# Substitutions in a nanobody against a phage tail fiber protein

A tyrosine projects from a helix of the target, a tail fiber protein from Caudoviricetes, offering a binder both an aromatic face and a hydroxyl group. Around it lie helical polar and hydrophobic side chains, a short strand and an adjoining loop. The binder is a nanobody (VHH) of 118 residues. All structures and binding effects described here come from computation rather than measurement.

Target sequence: MELNTTGMVRFVLTIQGKTFYVDSSLPPEMWEGRSKTHQENYLREILMSQVSITAQLPATEEAILKKRVHELEQEVARLKKQATPTFRYPPGVTIGHLPDQR

Starting nanobody: QVQLVESGGGLVQAGGSLRLSCAASGSTSSIIGMGWYRQAPGKERELVAAIETKGGATYYADSVKGRFTISRDNAKNTVYLQMNSLKPEDTAVYYCAAFNILNTRPYWGQGTQVTVSS

A model of the two together, with the target as the first chain:
């Protein structure tokens, strides 16, 4: 369990090895002592109630699922932005421009 | 924004009972739990009891287990603290709190005084 700067619960989400944080004002006493299953289900319910998911007529199911994954990743990042230092790659120029490949 | 309105405090003799109420209004869909803190003079505010708004799981401080019961109205966003077998050390200002995500600070009520005479 992680705590934020006010001593309240910080939720930790992992999507394929990438870590995201969501701060809350939930006191740690409510969280500690719960089973892992309870903690996971409770967090899942909270996140689903706070995330809007919109369906559109799909060209393919694969395209829909990829778009849904991308949108959820963006929403999770938006929810956590106060909890982690902002890190951005410069627009493709620095990373995609490796000196010895040119 | 969430507003919390507390009621039910007062003066009671040791061994007696009180029931506190807290009604939440405003942007209440973001509330993930509610609870009661108390603060006695010269002491830090401490969590007394809390309840999750989904599933209804509860928490109690060791000092109040078996004497206090937190409950939530099925119409939602109102919580109650039934305080039984009150002791002088329960004397404090009791604050309702609402917990949410994306914020690191709870919403707080104004506080209601509970005084237990010996």

Numbering runs sequentially along each chain rather than following an antibody scheme. At the start, the binder's CDR1 and CDR2 meet the target helix bearing Tyr42, while CDR3 makes backbone hydrogen bonds to target Asp23 and Ser25. Each candidate is made from the best design so far and compared with it.

## 1. Position 59

The first substitution is tyrosine 59 to leucine, in CDR2, where the ring rests against target Glu29 and Met30. The candidate ranks about the same and is not kept. Leucine reaches both residues, which suggests that this contact needs no aromatic ring.

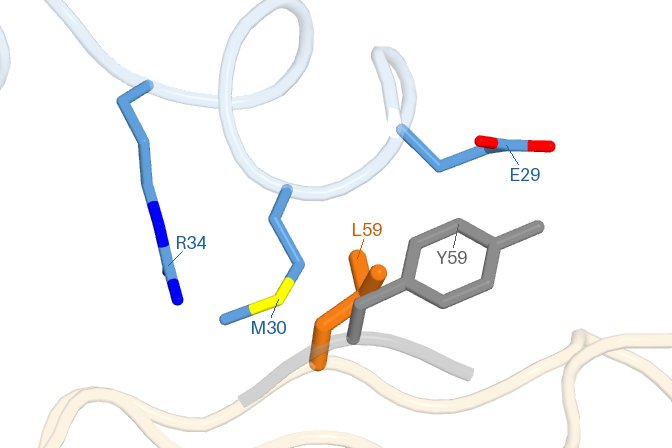
Tyrosine 59 to leucine beside target Glu29, Met30 and Arg34, with the old side chain gray, the new one orange and target residues blue. Each close-up shows one of several predicted models, with close polar atoms joined by dashes; the discussion ignores those that don't recur across predictions.

## 2. Position 104

In CDR3, Thr104 lies against target Asn4, Thr6 and Asp23, with a backbone hydrogen bond to Thr6. Changing threonine 104 to leucine leaves predicted binding essentially unchanged, and threonine stays. Leucine preserves these contacts, so the hydroxyl appears dispensable. Elsewhere, binder Glu52 trades its salt bridge with target Arg34 for contacts with Met30 and Trp31.

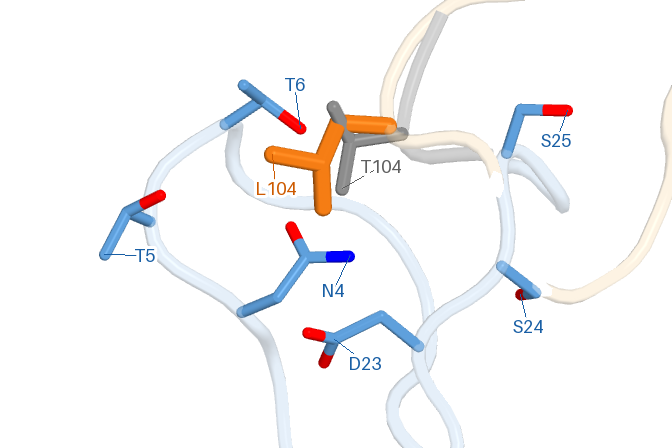
Threonine 104 to leucine, with target Asn4, Thr6 and Asp23.

## 3. Position 54

This candidate changes lysine 54 to tyrosine, at a CDR2 position that touches only target Tyr42. It is expected to be a stronger binder and becomes the best design so far. The new ring spreads across target Tyr42, Glu45, Ile46 and Ser49 and hydrogen-bonds to Gln50. A broad, rigid side chain with a polar tip probably suits this partly hydrophobic helix face better than a flexible lysine.

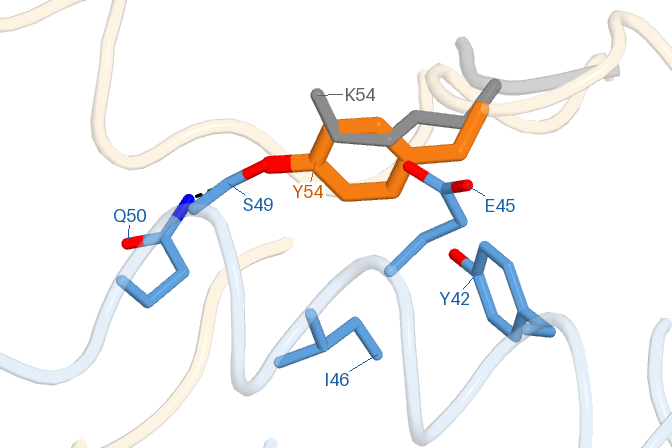
Lysine 54 to tyrosine, with target Tyr42, Glu45, Ile46, Ser49 and Gln50.

## 4. Position 59

Tyrosine 59 to leucine is now tried alongside binder Tyr54, with the old ring still on target Glu29 and Met30. The substitution is computed to be neutral and is dropped. Leucine touches only Glu29 here, so the Met30 contact from this position seems to count for little.

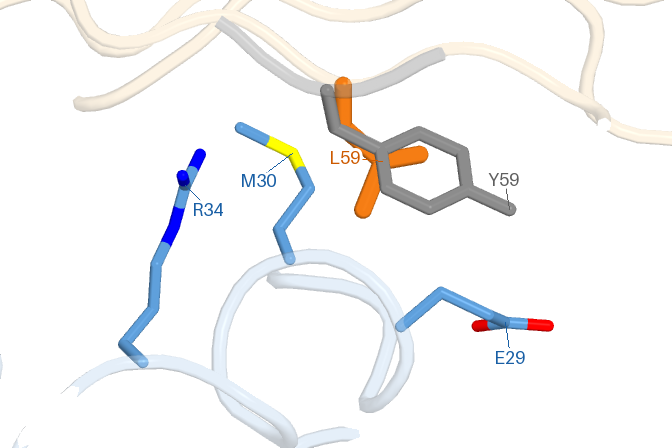
Tyrosine 59 to leucine, with target Glu29, Met30 and Arg34.

## 5. Positions 29, 59 and 102

Serine 29 to aspartate in CDR1 comes with tyrosine 59 to alanine and, in CDR3, leucine 102 to isoleucine. The backbones of Ser29 and Leu102 hydrogen-bond to target Gln50 and Asp23 respectively, and Tyr59 covers target Glu29 and Met30.

The combination ranks worse and is discarded. Binder Asp29 keeps its bond, Ala59 reaches only target Met30, and Ile102 has no stable contact. Binder Thr104 also loses its bond to target Thr6, and Glu52 its salt bridge. A loosened CDR3 may contribute, but no single substitution can be blamed.

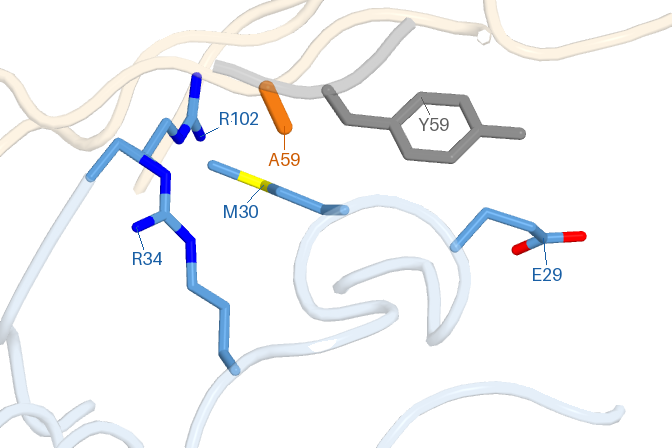
Tyrosine 59 to alanine, with target Glu29, Met30 and Arg34.

## 6. Positions 51, 52 and 54

CDR2 receives isoleucine 51 to glycine, glutamate 52 to glutamine and tyrosine 54 to isoleucine. Ile51 only grazes target Met30. Glu52 forms a salt bridge with target Arg34, hydrogen-bonds to His38 and lies against Tyr42, while Tyr54 spans the helix face.

Together they are predicted to diminish binding, and none is kept. Binder Gln52 touches only target Ile46, and Ile54 only Ser49. CDR1 also loses its backbone bonds to the helix. Losing both the charge and the ring is a plausible cause, though their effects cannot be separated.

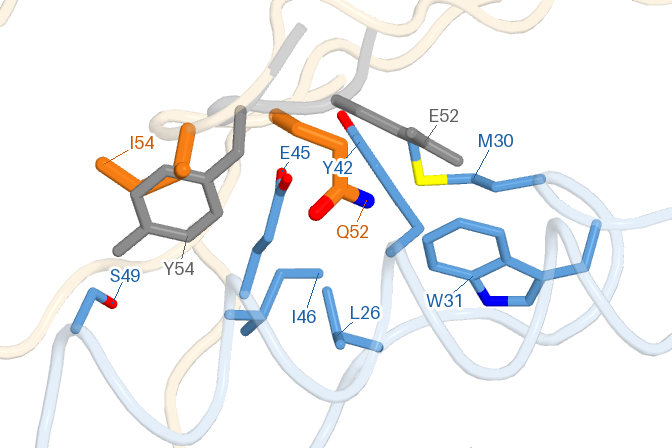
Glutamate 52 to glutamine and tyrosine 54 to isoleucine, with target Met30, Tyr42, Ile46 and Ser49.

## 7. Position 101

Isoleucine 101 to threonine alters a CDR3 side chain nestled among target Phe11, Ile46 and Gln50. The ranking hardly moves, so isoleucine remains. Threonine gives up Phe11 and Ile46 but hydrogen-bonds to Gln50, while binder Leu102 loses its bond to target Asp23. The polar gain may offset the losses.

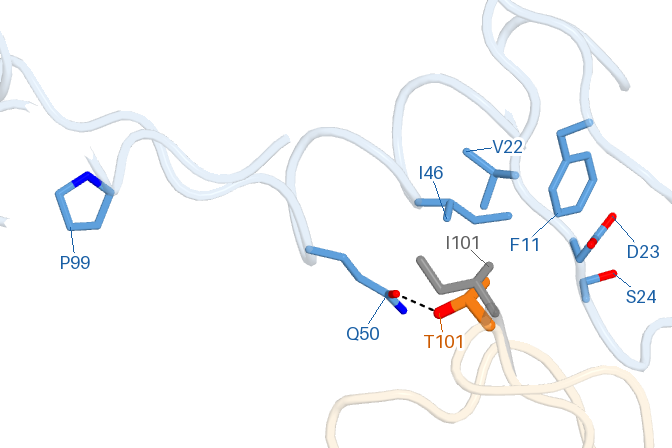
Isoleucine 101 to threonine, with target Phe11, Ile46 and Gln50.

## 8. Position 55

Gly55 in CDR2 has no lasting contact with the target. Changing glycine 55 to leucine is predicted to boost binding, and this becomes the best design so far. Leucine settles against target His38, Asn41, Tyr42 and Glu45. It probably helps by covering unused helix surface next to binder Tyr54, where even polar side chains offer ring faces and carbon stems to pack against.

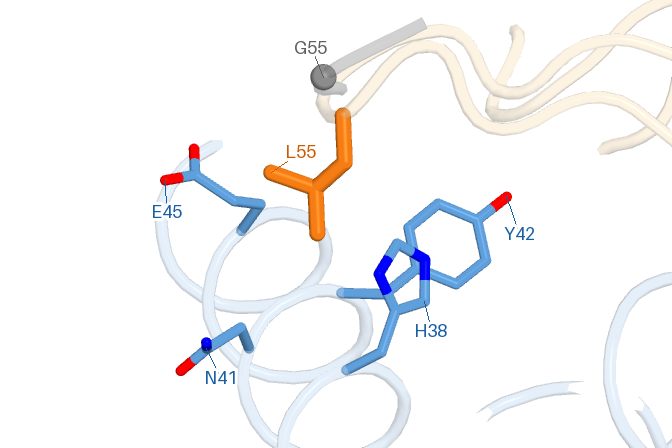
Glycine 55 to leucine, with target His38, Asn41, Tyr42 and Glu45.

## 9. Positions 50, 100 and 102

Here alanine 50 to glycine in CDR2 joins asparagine 100 to leucine and leucine 102 to glycine in CDR3. Ala50 touches target Met30, Asn100 bonds to target Ser25 through backbone and side chain, and Leu102 pairs its backbone with target Asp23.

The set is computed to be favorable, and all three are carried forward. Binder Gly50 only brushes target Met30, while Leu100 and Gly102 retain the backbone bonds, without the asparagine's side-chain bond. These contacts do not explain the gain, and no one substitution can take the credit.

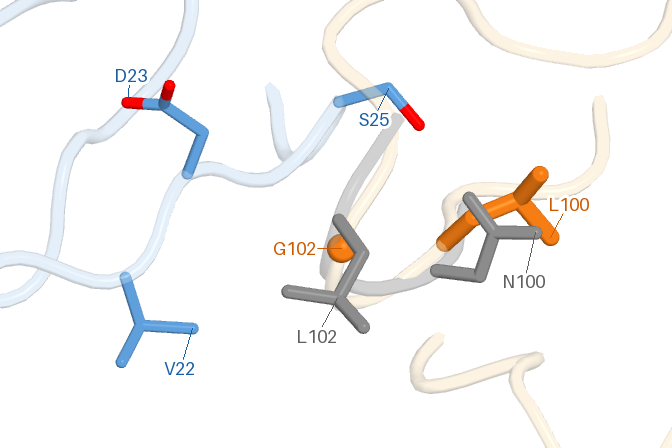
Asparagine 100 to leucine and leucine 102 to glycine, with target Val22, Asp23 and Ser25.

## 10. Position 50

Glycine 50 to glutamate places a charged side chain where the binder just skims target Met30. The candidate ranks far worse, and glycine stays. Glu50 forms a salt bridge with target Arg34, but the binder's framework residue Leu47 loses target Pro27 and Glu29, and Glu52 no longer packs against target His38. A space that accepts alanine or glycine is probably too tight for glutamate, especially with the binder's acidic Glu52 nearby.

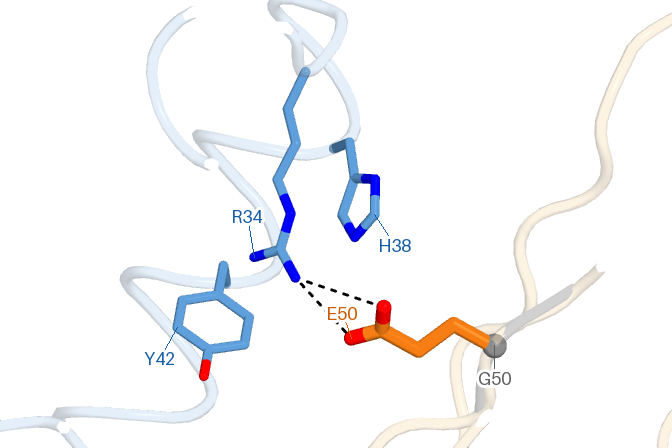
Glycine 50 to glutamate, with the old binder laid onto the new pose and target Arg34, His38 and Tyr42 drawn.

## 11. Position 54

Binder Tyr54 now lies over target Tyr42, Glu45, Ile46 and Ser49, with its hydrogen bond going to Ser49. With tyrosine 54 to leucine, the design is expected to be a weaker binder, so tyrosine is retained. Leucine keeps the other contacts but loses Ser49 entirely. Hydrophobic bulk alone seems insufficient, and tyrosine's reach and hydroxyl are its likely advantages.

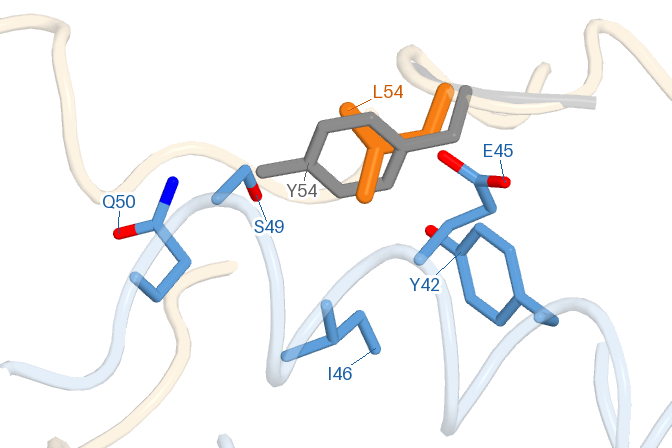
Tyrosine 54 to leucine, with target Tyr42, Glu45, Ile46, Ser49 and Gln50.

## 12. Positions 54, 101 and 106

This candidate combines tyrosine 54 to tryptophan, isoleucine 101 to proline and proline 106 to glutamate. Tyr54 covers the target helix and bonds to Ser49. In CDR3, Ile101 contacts target Phe11, Val22, Ile46 and Gln50, and Pro106 contacts target Met8 and Ser25.

The result is computed to be strongly unfavorable and is set aside. Binder Trp54 keeps the packing without the hydrogen bond, Pro101 loses target Phe11 and Val22, and Glu106 loses Met8. Moving a proline within CDR3 could also distort its backbone, but the causes remain entangled.

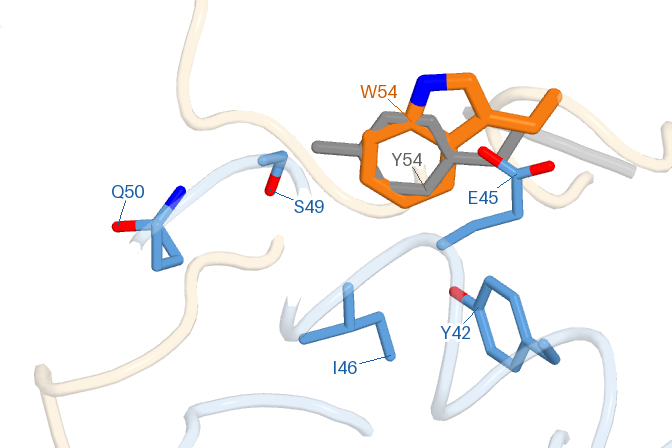
Tyrosine 54 to tryptophan, with target Tyr42, Glu45, Ile46, Ser49 and Gln50.

## 13. Position 103

Asparagine 103 to glutamate changes a CDR3 residue whose backbone pairs with that of target Ser25. No real change in binding is predicted, and asparagine stays. Glutamate makes the same bond, as might be expected of a contact that involves no side chain.

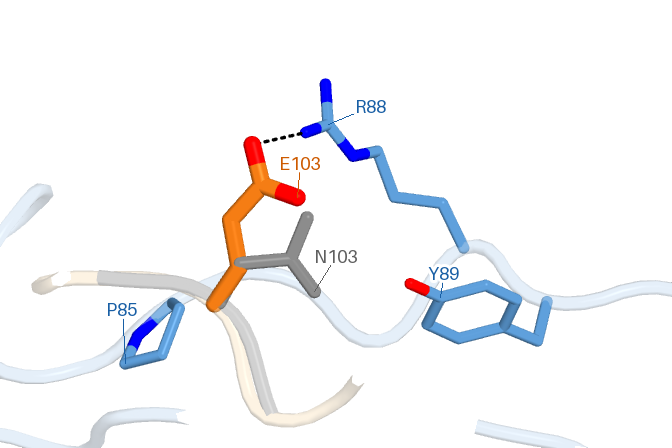
Asparagine 103 to glutamate, with the old binder laid onto the new pose and target Pro85, Arg88 and Tyr89 drawn.

## 14. Position 104

Threonine 104 to valine swaps a hydroxyl for a methyl group against target Asn4, Thr6 and Asp23. The candidate ranks level with the best design so far and is not adopted. Valine keeps the packing and the backbone bond to Thr6. As with leucine, a nonpolar side chain appears to serve equally well.

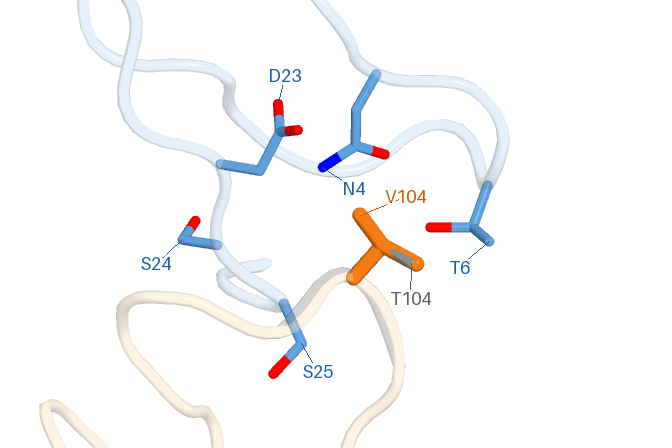
Threonine 104 to valine, with target Asn4, Thr6 and Asp23.

## 15. Position 32

In CDR1, Ile32 sits against target Phe11 and Ile46, and its backbone hydrogen-bonds to Tyr42. Changing isoleucine 32 to serine is predicted to diminish binding sharply, so isoleucine stays. Serine keeps the backbone bond and adds its own to Tyr42, but loses the hydrophobic packing. CDR3 also loses target Val22 and Met8. The added bond apparently cannot make up for leaving this nonpolar patch unfilled.

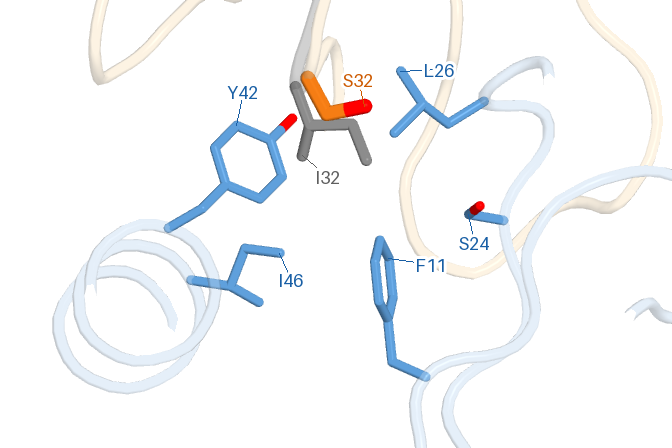
Isoleucine 32 to serine, with target Phe11, Leu26, Tyr42 and Ile46.

## 16. Position 100

Leucine 100 to methionine affects a residue that holds target Ser25 through its backbone alone. The effect is computed to be neutral, and leucine is kept. Methionine makes the same bonds, suggesting that the target distinguishes little between these side chains.

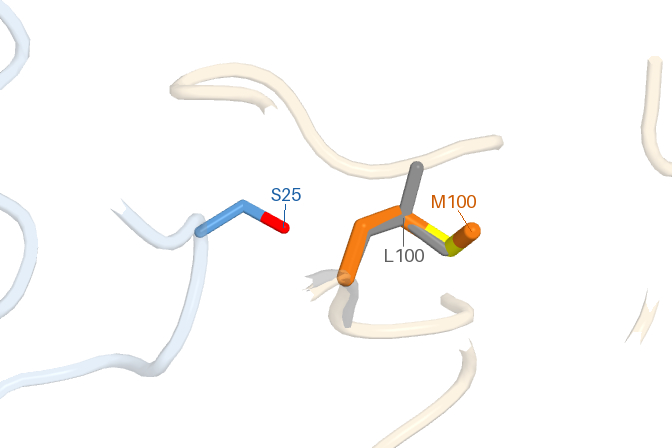
Leucine 100 to methionine, with target Ser25.

## 17. Position 99

Phenylalanine 99 to tryptophan enlarges a CDR3 ring lying on target Ser25, Leu26, Pro27 and Met30. The design is expected to bind about as well, and phenylalanine remains. Tryptophan covers the same residues, so the patch seems to accept a larger ring without rewarding it.

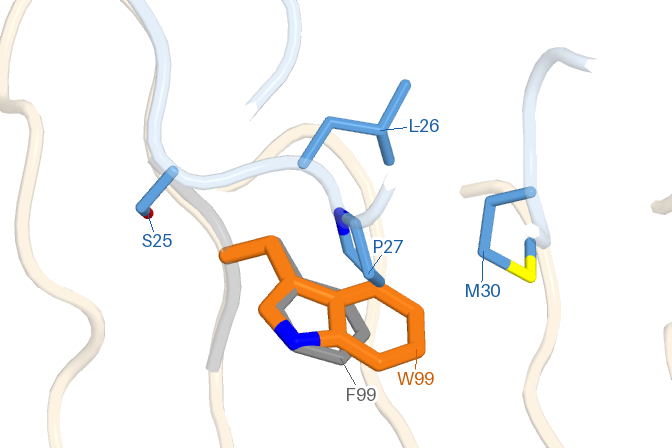
Phenylalanine 99 to tryptophan, with target Ser25, Leu26, Pro27 and Met30.

## 18. Positions 32, 99 and 102

Isoleucine 32 to tyrosine is combined with phenylalanine 99 to tyrosine and glycine 102 to serine. Ile32 contacts target Phe11, Ile46 and Tyr42, Phe99 covers the patch around target Pro27, and Gly102 bonds to target Asp23.

The candidate ranks far worse and is dropped. No reliable binding pose emerges, so new contacts cannot be assigned. Crowding at binder position 32 is one possibility, since position 99 tolerates a larger ring, but this is not tested alone.

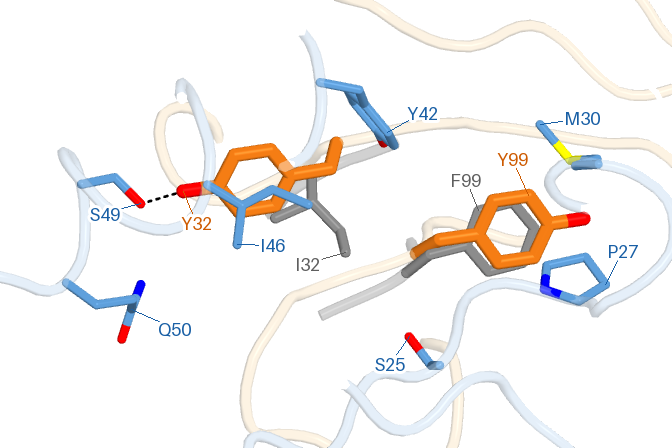
Isoleucine 32 to tyrosine and phenylalanine 99 to tyrosine, with target Pro27, Met30, Tyr42 and Ile46.

## 19. Positions 33, 52 and 99

Glycine 33 to leucine in CDR1 accompanies glutamate 52 to aspartate and phenylalanine 99 to asparagine. Gly33 lightly touches target Tyr42, Glu52 engages target Arg34, His38 and Tyr42, and Phe99 rests on the patch around target Pro27.

This is expected to be a much weaker binder and is not kept. Its position on the target is too uncertain to interpret. Added bulk, a shorter acid and a lost aromatic ring could each contribute.

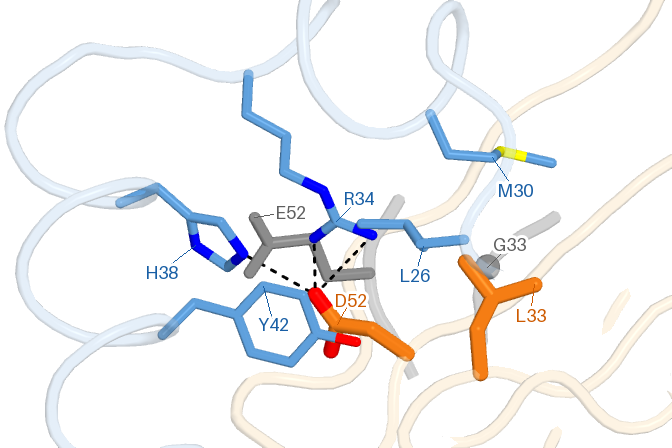
Glutamate 52 to aspartate and glycine 33 to leucine, with target Met30, Arg34, His38 and Tyr42.

## What this target wants from a binder

The best design overall is candidate 9, which ranks far better than the start and has a confidently predicted interface. It carries alanine 50 to glycine, lysine 54 to tyrosine, glycine 55 to leucine, asparagine 100 to leucine and leucine 102 to glycine.

Final nanobody: QVQLVESGGGLVQAGGSLRLSCAASGSTSSIIGMGWYRQAPGKERELVAGIETYLGATYYADSVKGRFTISRDNAKNTVYLQMNSLKPEDTAVYYCAAFLIGNTRPYWGQGTQVTVSS

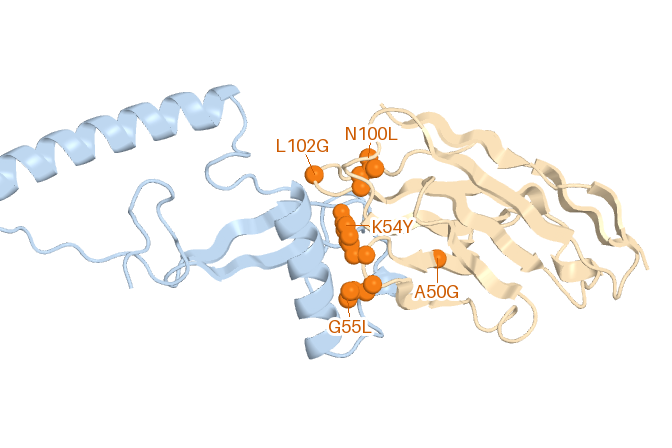
The final complex, with the target pale blue, the binder pale orange and side chains that differ from the start as orange spheres.

The predictions favor covering the target helix around Tyr42. At binder position 54 they prefer tyrosine, which combines broad packing with a hydrogen bond. They also favor leucine at 55 beside target His38 and Asn41, and a hydrophobic isoleucine at 32 against target Phe11 and Ile46. Binder Glu52, paired with target Arg34, and an aromatic ring at 99 look worth keeping, although they are removed only alongside other changes.

CDR3 holds target Asp23, Ser25 and Thr6 largely through backbone bonds, and the predictions allow some side-chain variety at binder positions 100, 103 and 104. Leucine at 59 and threonine at 101 are tolerated too.

The predictions argue against a small polar residue at binder position 32, leucine in place of Tyr54, and glutamate at 50, where the favored designs have little or no side chain. Here a new hydrogen bond or salt bridge is not predicted to pay when it costs the surrounding packing.